# A nanobody against a stress-response A/B barrel protein

The starting design was a nanobody that sat against the helices and an adjoining loop of its target, a stress-response A/B barrel domain-containing protein.

Target sequence: MADGKVIRVTMFKIPSKADQETILANYLTLSKTQLKDGKPYILSLEAGVAEDDPRSQGFTIVAKSVFKNMDDMKYYDTECAAHEKLKVGNKALGVEGLMTVFYSPSVVAGSA

Starting nanobody: EVQLVESGGGLVQAGGSLRLSCVASGINLDDLILAWYRQPPGNERDWVATISLSITEYADSVKGRFTVSRDNAKNTLYLQMNSLEPEDTATYYCWDIERDIWGQGTLVTVSS

Computed backbone of the complex, before any changes:
Amino acid sequence: MADGKVIRVTMFKIPSKADQETILANYLTLSKTQLKDGKPYILSLEAGVAEDDPRSQGFTIVAKSVFKNMDDMKYYDTECAAHEKLKVGNKALGVEGLMTVFYSPSVVAGSA
Amino acid sequence: EVQLVESGGGLVQAGGSLRLSCVASGINLDDLILAWYRQPPGNERDWVATISLSITEYADSVKGRFTVSRDNAKNTLYLQMNSLEPEDTATYYCWDIERDIWGQGTLVTVSS
């Protein structure tokens, strides 16, 4: 696979619009405070509100992060202080469910 | 107004120990992501340690010798430095990562 990158996608069922705004602000803080060995390590972080679609199954917030390898994804998962703070903040929100997957891309295509 | 003030620096012989303090005002330290950095004379600032609610991390050069901790009753972050070496000579700073607030620093000089 190209570069050994690992992609992580987390989706949240958060029906409150106010809570949706709060978790997005928390992801913005995560983006500014994520450090490993004193340095930023997450290659890409994007989060947003899911567009209205009946196939969305009640998921309202999506976050996508890209890591250079599995070790960095596992660091994010269990050792990253910025991610710990995000998880603590999420406990105060009306999260009705979540799904997290992570993978190494097998198919890569595109014009950029 | 959030302020961080470091203290406890001084002159110490190689092999010695020193404890630095970082006292916070205007903010409760309990759930912050905080870091210690150091700036050796004539060099850039280097990361030393990070502490959050449940996570501590150390630069490889200080692991096993330095310990970061906090005292919530005193709203104070500590850096215990043992087995000091001349290479540890630097001005030490504490940093509130989220607010991008630094203390003014405390000088540590380790003589051979």
């Amino acid at each position: 696979m190209a570069d050994g990158k690992v992609i992580r996608v987390t989706m949240f069922k958060i029906p409150s619009k106010a809570d949706q705004e709060t978790i997005l602000a928390n992801y913005l803080t995560l983006s500014k405070t994520q450090l490993k060995d004193g340095k930023p390590y997450i290659l890409s972080l994007e989060a947003g509100v899911a567009e209205d679609d009946p196939r969305s199954q009640g998921f309202t917030i999506v976050a996508k992060s890209v890591f250079k390898n599995m070790d960095d994804m596992k660091y994010y998962d269990t050792e990253c202080a910025a991610h710990e703070k995000l998880k603590v903040g999420n406990k105060a929100l009306g999260v009705e469910g979540l799904m997290t997957v992570f993978y190494s891309p097998s198919v890569v295509a595109g014009s950029a | 107004e959030v302020q961080l003030v470091e203290s406890g620096g001084g002159l110490v012989q190689a092999g010695g120990s020193l404890r630095l303090s970082c006292v916070a005002s205007g903010i409760n330290l309990d759930d912050l992501i905080l870091a210690w950095y150091r700036q050796p004379p004539g060099n850039e600032r280097d990361w030393v340690a990070t502490i959050s609610l449940s996570i501590t991390e150390y630069a490889d050069s200080v692991k096993g010798r330095f310990t970061v901790s906090r005292d919530n009753a005193k709203n104070t972050l500590y850096l215990q430095m043992n087995s000091l070496e001349p290479e540890d000579t630097a001005t030490y700073y504490c940093w509130d990562i989220e607010r991008d607030i630094w203390g003014q620093g405390t000088l540590v000089t380790v003589s051979s």

All structures and outcomes here were computed, and no affinity was measured. Numbering is sequential along each chain, with no antibody scheme applied.

In CDR2, Ser52, Leu53 and Ser54 hydrogen-bonded to target Glu84, Ile55 lay against it, and Glu57 reached target Tyr75. Ile33 of CDR1 rested on target Ala81, Ala82 and Lys85. In CDR3, Ile97 covered target Thr33 and Leu35, while Glu98 formed a salt bridge with target Lys85. Framework residues Tyr37 and Trp47 met the target loop around Gly38. Each new design was made from the best so far, the incumbent.

## Design 1

Aspartate 31, which grazed target Lys85, went to glutamate, and serine 54, hydrogen-bonded to target Glu84 through backbone and side chain, to aspartate. The binder was now predicted to bind far less readily. No reliable pose emerged, but putting a carboxylate beside Glu84 plausibly turned a hydrogen bond into repulsion.

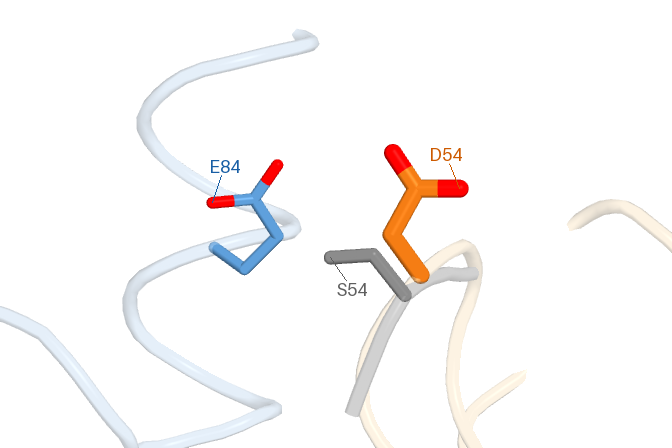
Serine 54 to aspartate beside target Glu84, with the old side chain gray, the new one orange and the target blue. In every panel, a dashed line is a polar contact in that particular model; some don't hold up in repeat predictions, and the text doesn't count them.

## Design 2

Serine 54 went to threonine and isoleucine 55 to aspartate. Both had contacted target Glu84, and the isoleucine also Glu79. With these changes, the binder was expected to bind much less tightly and could not be placed with confidence. Threonine keeps a hydroxyl, so the likelier culprit was the new acid between two target glutamates.

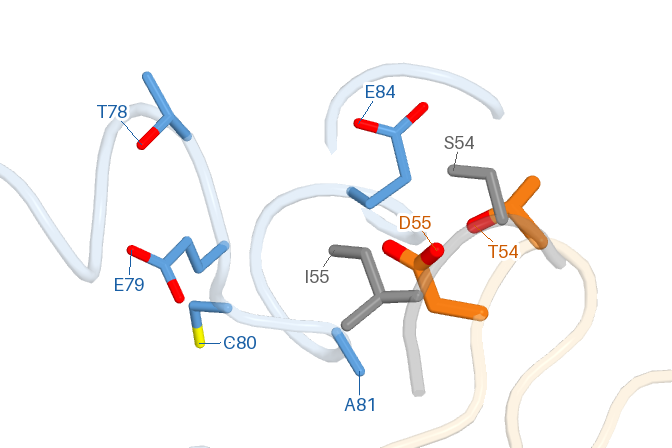
Isoleucine 55 to aspartate and serine 54 to threonine, near target Glu79, Ala81 and Glu84.

## Design 3

Isoleucine 97, lying on target Thr33 and Leu35, went to valine, and arginine 99, which had no steady partner, to asparagine. Predicted binding went up, and this became the incumbent. Val97 kept both contacts and Asn99 stayed free. The backbone of binder Asp31 gained a hydrogen bond to target Lys85, and binder Glu98 shifted its packing from target Thr29 to Lys85. The interface may have settled better, though neither change can be credited alone.

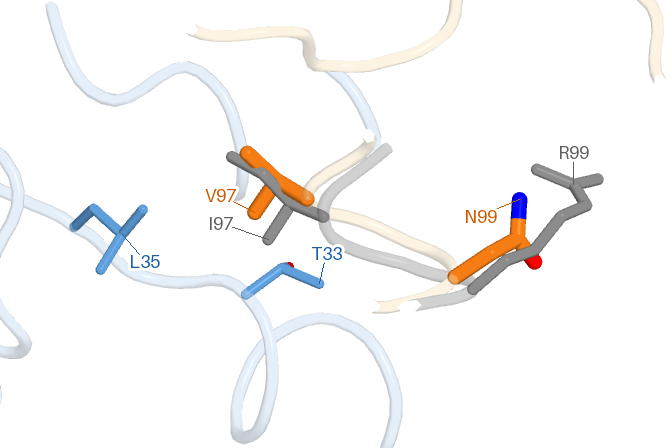
Isoleucine 97 to valine and arginine 99 to asparagine, with target Thr33 and Leu35.

## Design 4

Isoleucine 33, resting on target Ala81 and Ala82, went to valine, and glutamate 57, hydrogen-bonded to target Tyr75, to phenylalanine. The modelled binder engaged far less readily. With no dependable pose, the cause was unclear: valine may have reached the small alanines poorly, or the phenyl ring may have fitted badly.

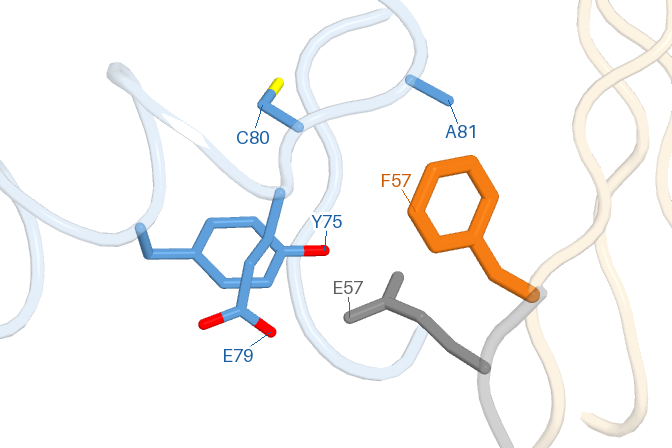
Glutamate 57 to phenylalanine, near target Tyr75, Glu79, Cys80 and Ala81.

## Design 5

Isoleucine 55, against target Glu79 and Glu84, went to alanine, and valine 97, against target Thr33 and Leu35, to leucine. With this pair, much weaker binding was expected. Leu97 kept the same partners, but Ala55 hardly reached Glu84, and binder Ser54 lost its backbone bond to that residue. Binder Trp95 also left target Leu35. The isoleucine's bulk probably helped seat CDR2.

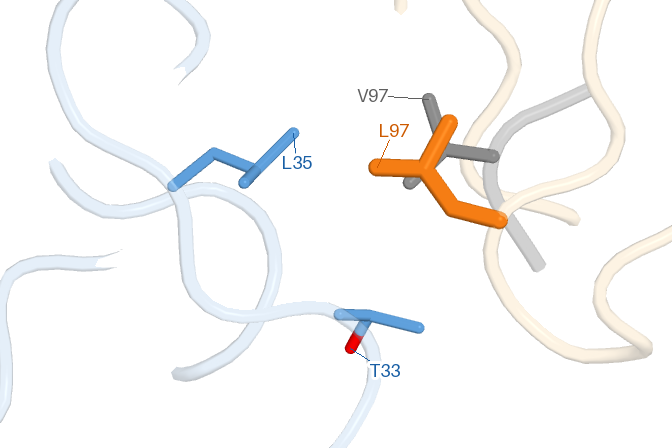
Valine 97 to leucine, beside target Thr33 and Leu35.

## Design 6

Aspartate 31 went to glycine, leucine 32 to aspartate and glutamate 57 to histidine. The first had bonded to target Lys85 through its backbone, the second had brushed it, and the third had met target Tyr75 near Glu79. Predicted binding stayed about level, so the incumbent remained. Gly31 kept the bond, Asp32 formed a salt bridge with Lys85, and His57 lay on Tyr75 and Glu79, bonding to the latter's backbone. These attractive contacts do not explain the lack of gain.

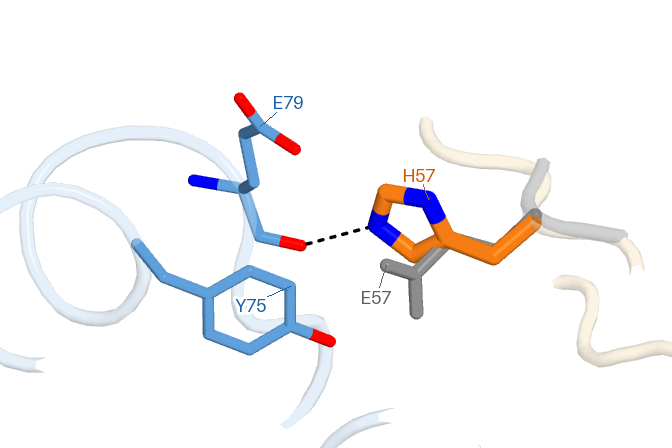
Glutamate 57 to histidine, beside target Tyr75 and Glu79.

## Design 7

Leucine 32, at the edge of target Lys85, went to glutamate, and serine 54, doubly bonded to target Glu84, to tryptophan. The binder was now predicted to bind far less readily, and its position was uncertain. An indole was probably too large for a site where a small hydroxyl had met the carboxylate.

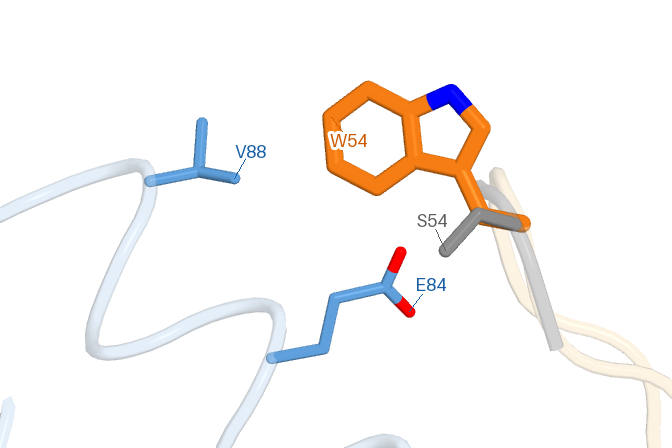
Serine 54 to tryptophan, near target Glu84 and Val88.

## Design 8

Aspartate 31, backbone-bonded to target Lys85, went to serine. Two hydrogen-bond partners of target Glu84 also changed, serine 52 to threonine and serine 54 to glycine. With all three, the binder was expected to hold much less tightly. Ser31 kept its bond and Thr52 stayed on target Ala81, but neither Thr52 nor Gly54 bonded to Glu84, the likely source of the loss.

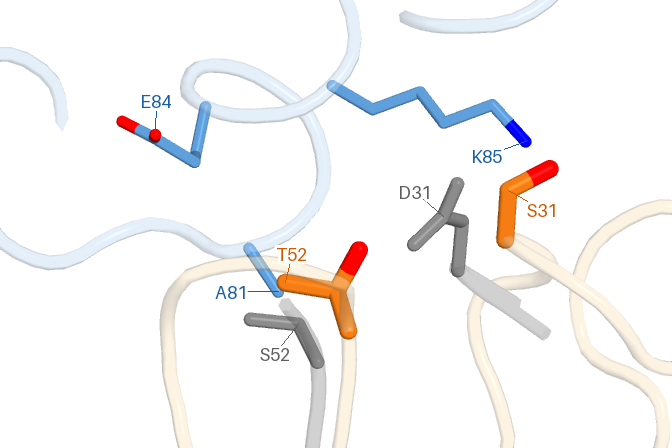
Serine 52 to threonine and aspartate 31 to serine, with target Ala81, Glu84 and Lys85.

## Design 9

Aspartate 31 went to asparagine and leucine 53 to isoleucine. Their backbones had bonded to target Lys85 and Glu84, respectively. Computed binding stayed roughly put, and neither change was kept. Both bonds survived, as backbone bonds often do when side chains change. Ile53 also leaned on target Glu84, Lys85 and Val88, with no evident benefit.

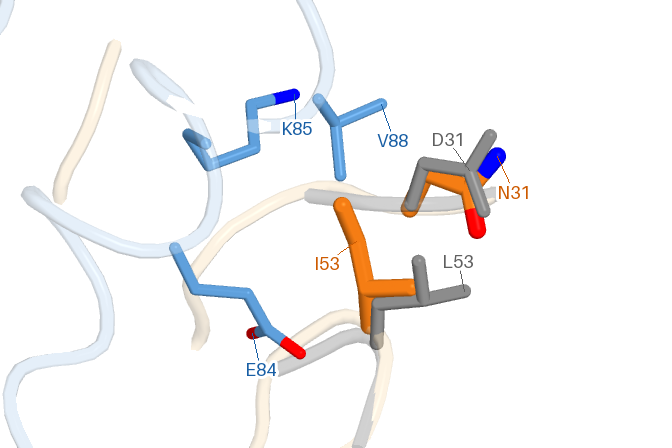
Leucine 53 to isoleucine and aspartate 31 to asparagine, with target Glu84, Lys85 and Val88.

## Design 10

Leucine 53 went to phenylalanine and isoleucine 55 to proline, both at target Glu84, while glutamate 98, paired with target Lys85, went to aspartate. The modelled binder bound much less readily. Asp98 kept the salt bridge and Phe53 touched Glu84 and Lys85, but Pro55 had no lasting contact, and binder positions 52 to 54 each lost a hydrogen bond to Glu84. Proline, rigid and lacking a backbone NH, may have distorted the loop.

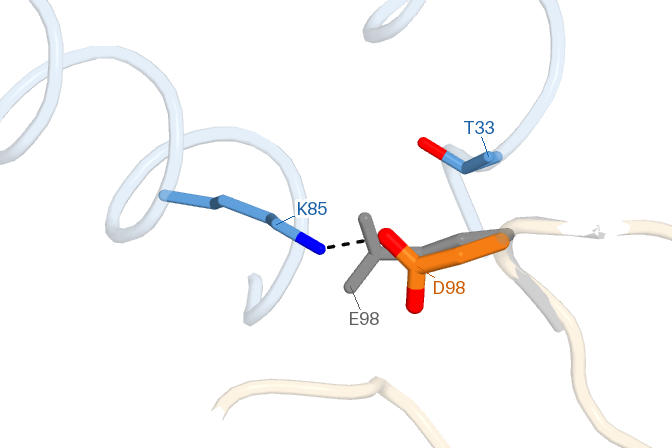
Glutamate 98 to aspartate, near target Thr33 and Lys85.

## Design 11

Serine 54 went to asparagine and isoleucine 55 to valine, both beside target Glu84, and glutamate 57, on target Tyr75, to serine. With these, binding was expected to be far looser. Asn54 kept a side-chain bond to Glu84, but the backbone bond and binder Ser52's bond disappeared. Val55 touched target Ala81 and Glu84 but not Glu79, and Ser57 had no steady partner. Several small losses probably added up.

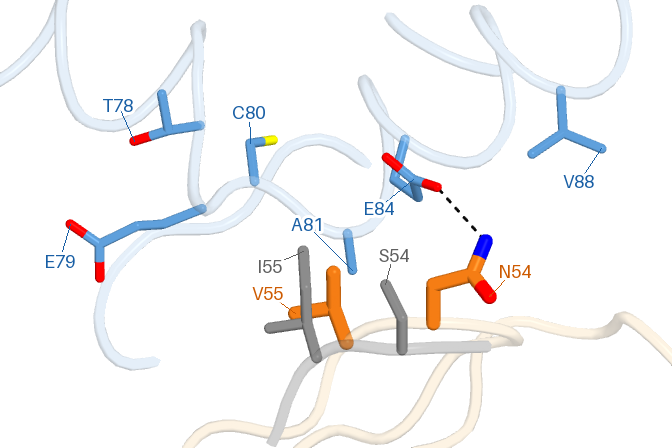
Isoleucine 55 to valine and serine 54 to asparagine, near target Glu79, Ala81 and Glu84.

## Design 12

Serine 52, touching target Ala81 and bonded to Glu84, went to glycine, and glutamate 57, bonded to target Tyr75 near Glu79, to proline. Predicted binding rose, making this the incumbent. Both new residues only skimmed the target, but binder Ile33 gained contact with target Thr33 and Lys85, and binder Leu53 with Lys85, while a few other contacts lapsed. Removing an acid near Glu79, or letting CDR2 settle around glycine, may have outweighed the lost hydrogen bonds.

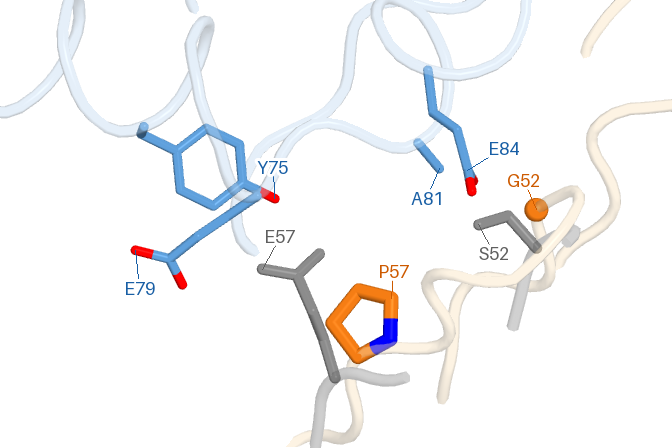
Serine 52 to glycine and glutamate 57 to proline, with target Tyr75, Glu79, Ala81 and Glu84.

## Design 13

Isoleucine 33, on target Thr33, Ala81 and Lys85, went to tyrosine; leucine 53, on target Lys85 and Val88, to phenylalanine; and valine 97, on target Thr33 and Leu35, to alanine. The binder was now predicted to engage far less readily, with no trustworthy pose. The rings may have crowded the interface while alanine left a gap.

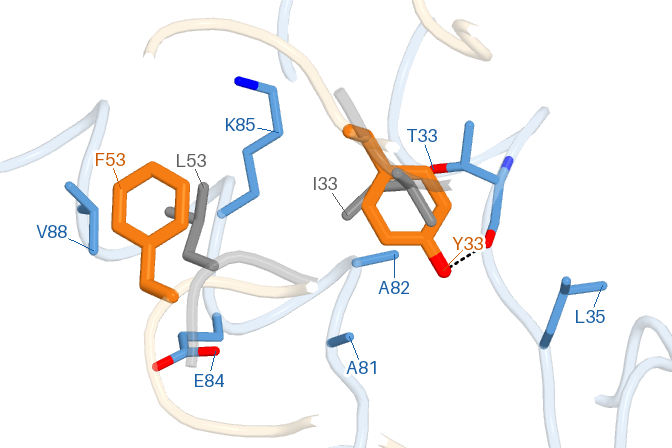
Isoleucine 33 to tyrosine and leucine 53 to phenylalanine, near target Thr33, Ala81, Lys85 and Val88.

## Design 14

Aspartate 30, with no regular target contact, went to serine, and aspartate 31, backbone-bonded to target Lys85, to glycine. With both, the binder was expected to bind about as tightly, and the incumbent stood. Ser30 stayed free and Gly31 kept the bond, suggesting that neither acidic side chain contributed much.

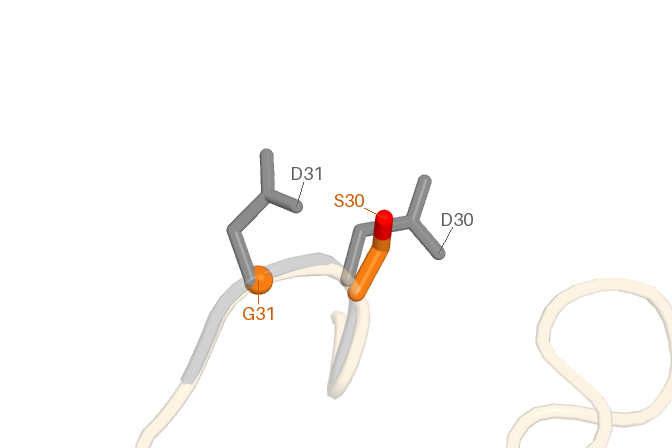
Aspartate 31 to glycine and aspartate 30 to serine, with no target residue near enough to draw.

## Design 15

Glycine 52, skimming target Ala81 and Glu84, went to asparagine, and serine 54, bonded to Glu84, to aspartate. Predicted binding fell steeply. Asn52 gained a hydrogen bond to the Ala81 backbone, but Asp54 lost the serine's bonds and pressed its negative charge against Glu84. That supported the repulsion suspected in design 1.

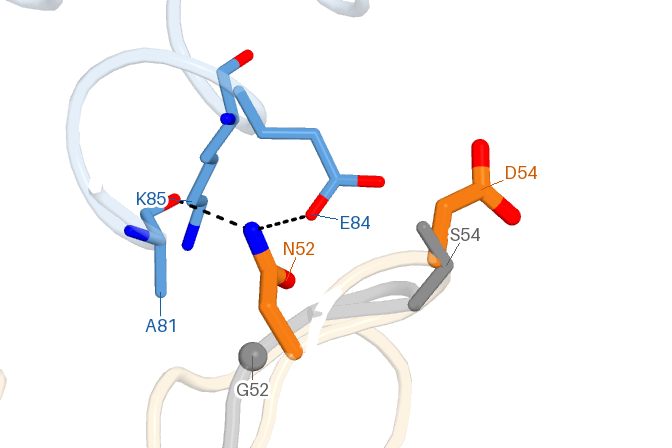
Glycine 52 to asparagine and serine 54 to aspartate, with target Ala81, Glu84 and Lys85.

## Design 16

Aspartate 31, backbone-bonded to target Lys85, went to glutamine, and leucine 53, lying on target Lys85 and Val88, to asparagine. The modelled binder bound less readily. Gln31 kept its bond, while Asn53 touched and backbone-bonded to target Glu84 but gave up the leucine's contacts. Since position 31 had been tolerant, lost nonpolar packing at 53 was the likelier cause.

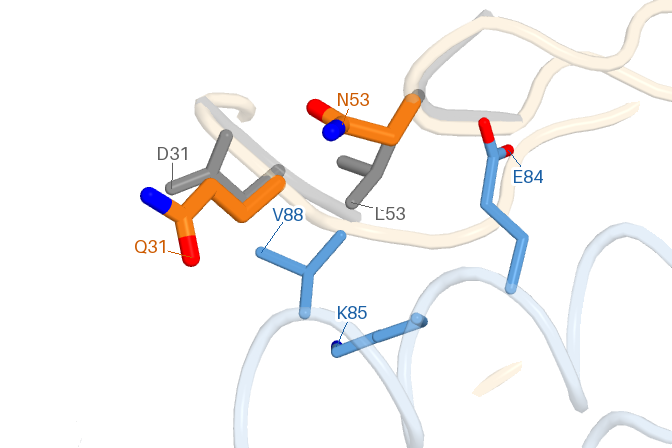
Leucine 53 to asparagine and aspartate 31 to glutamine, with target Glu84, Lys85 and Val88.

## Design 17

Threonine 50, grazing target Leu35 and Ala81, went to leucine; serine 54, bonded to target Glu84, to proline; and glutamate 98, paired with target Lys85, to serine. With these changes, a much weaker hold was expected. No convincing pose was found. Proline cannot donate either hydrogen bond to Glu84, and serine cannot form a salt bridge, so both polar anchors were probably compromised.

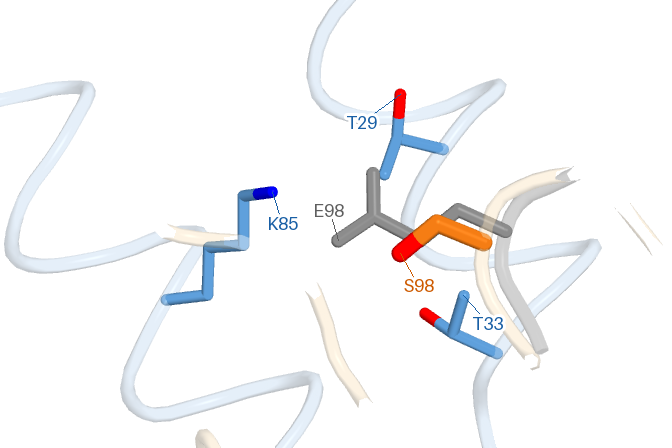
Glutamate 98 to serine, laid onto the incumbent's pose, with target Thr29, Thr33 and Lys85.

## Design 18

Three neighbors of target Lys85 changed: aspartate 31 to asparagine, leucine 32 to aspartate and glutamate 98 to valine. The glutamate had supplied the salt bridge and also lain on target Thr29 and Thr33. Computed binding went down. Asn31 kept its backbone bond, Val98 merely rested on Lys85, and Asp32 found no steady partner. Leaving the lysine without a salt bridge probably contributed.

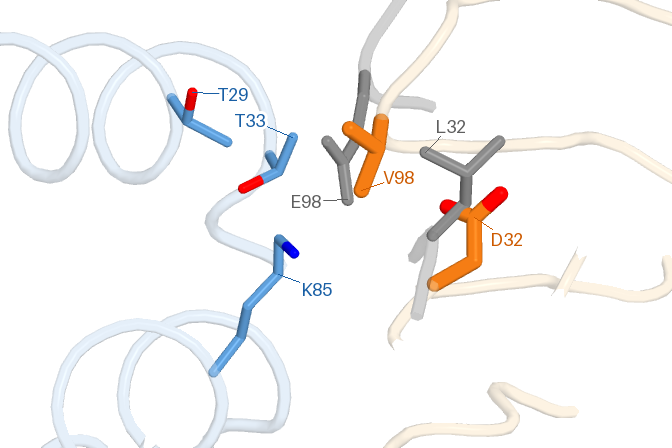
Glutamate 98 to valine and leucine 32 to aspartate, with target Thr29, Thr33 and Lys85.

## Design 19

Aspartate 30, without a steady partner, went to serine; leucine 32, brushing target Lys85, to aspartate; and proline 57, brushing target Tyr75, to histidine. The binder was now predicted to bind more readily and became the incumbent. Ser30 stayed free, Asp32 joined binder Glu98 in pairing with Lys85, and His57 lay on target Tyr75 and Glu79, bonding to the latter's backbone. Firming up two marginal contacts probably helped. The same two residues had brought no gain in design 6, so their value may have depended on neighbors such as binder Gly52 or Asp31.

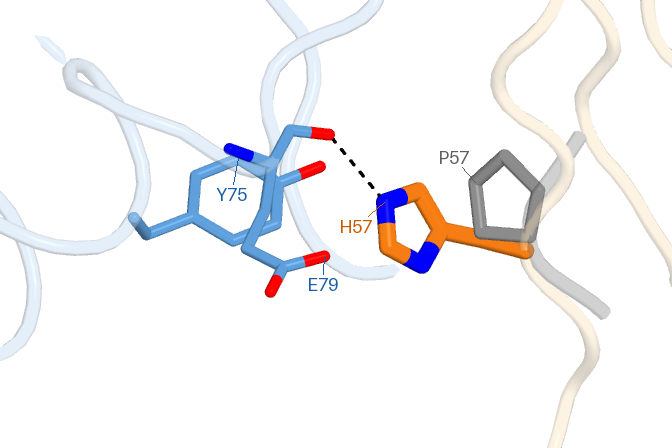
Proline 57 to histidine, beside target Tyr75 and Glu79.

## The best design and what the target wants

Design 19 was the best overall, with a confidently modelled interface and far better predicted binding than the start. It carried Val97 and Asn99 from design 3, Gly52 from design 12, and its own Ser30, Asp32 and His57.

Final nanobody: EVQLVESGGGLVQAGGSLRLSCVASGINLSDDILAWYRQPPGNERDWVATIGLSITHYADSVKGRFTVSRDNAKNTLYLQMNSLEPEDTATYYCWDVENDIWGQGTLVTVSS

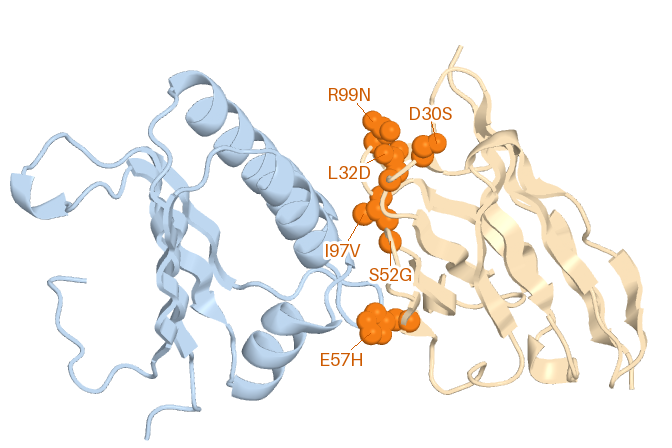
The final complex, with the target pale blue, the binder pale orange and side chains that differ from the start as orange spheres.

The predictions favored, above all, a CDR2 that surrounded target Glu84 with backbone hydrogen bonds, a small hydroxyl at Ser54 and nonpolar bulk at Ile55. Every design that altered either residue fared far worse, although no change was tested alone. They also favored acids facing target Lys85: Glu98 and, in a suitable setting, Asp32. Binder position 31 worked through its backbone and tolerated different side chains.

Around these anchors, the models preferred aliphatic binder residues: Ile33 over target Ala81 and Ala82, leucine or isoleucine at 53 near target Val88, and Val97 on target Thr33 and Leu35. Glycine at 52 and histidine at 57, facing target Tyr75, completed the best arrangement. Framework Tyr37 and Trp47 held the target loop but were never varied. The predictions argued against acids at binder positions 54 and 55, proline at either, a large ring at 54, a shorter side chain at 55, and leaving target Lys85 without an acidic partner.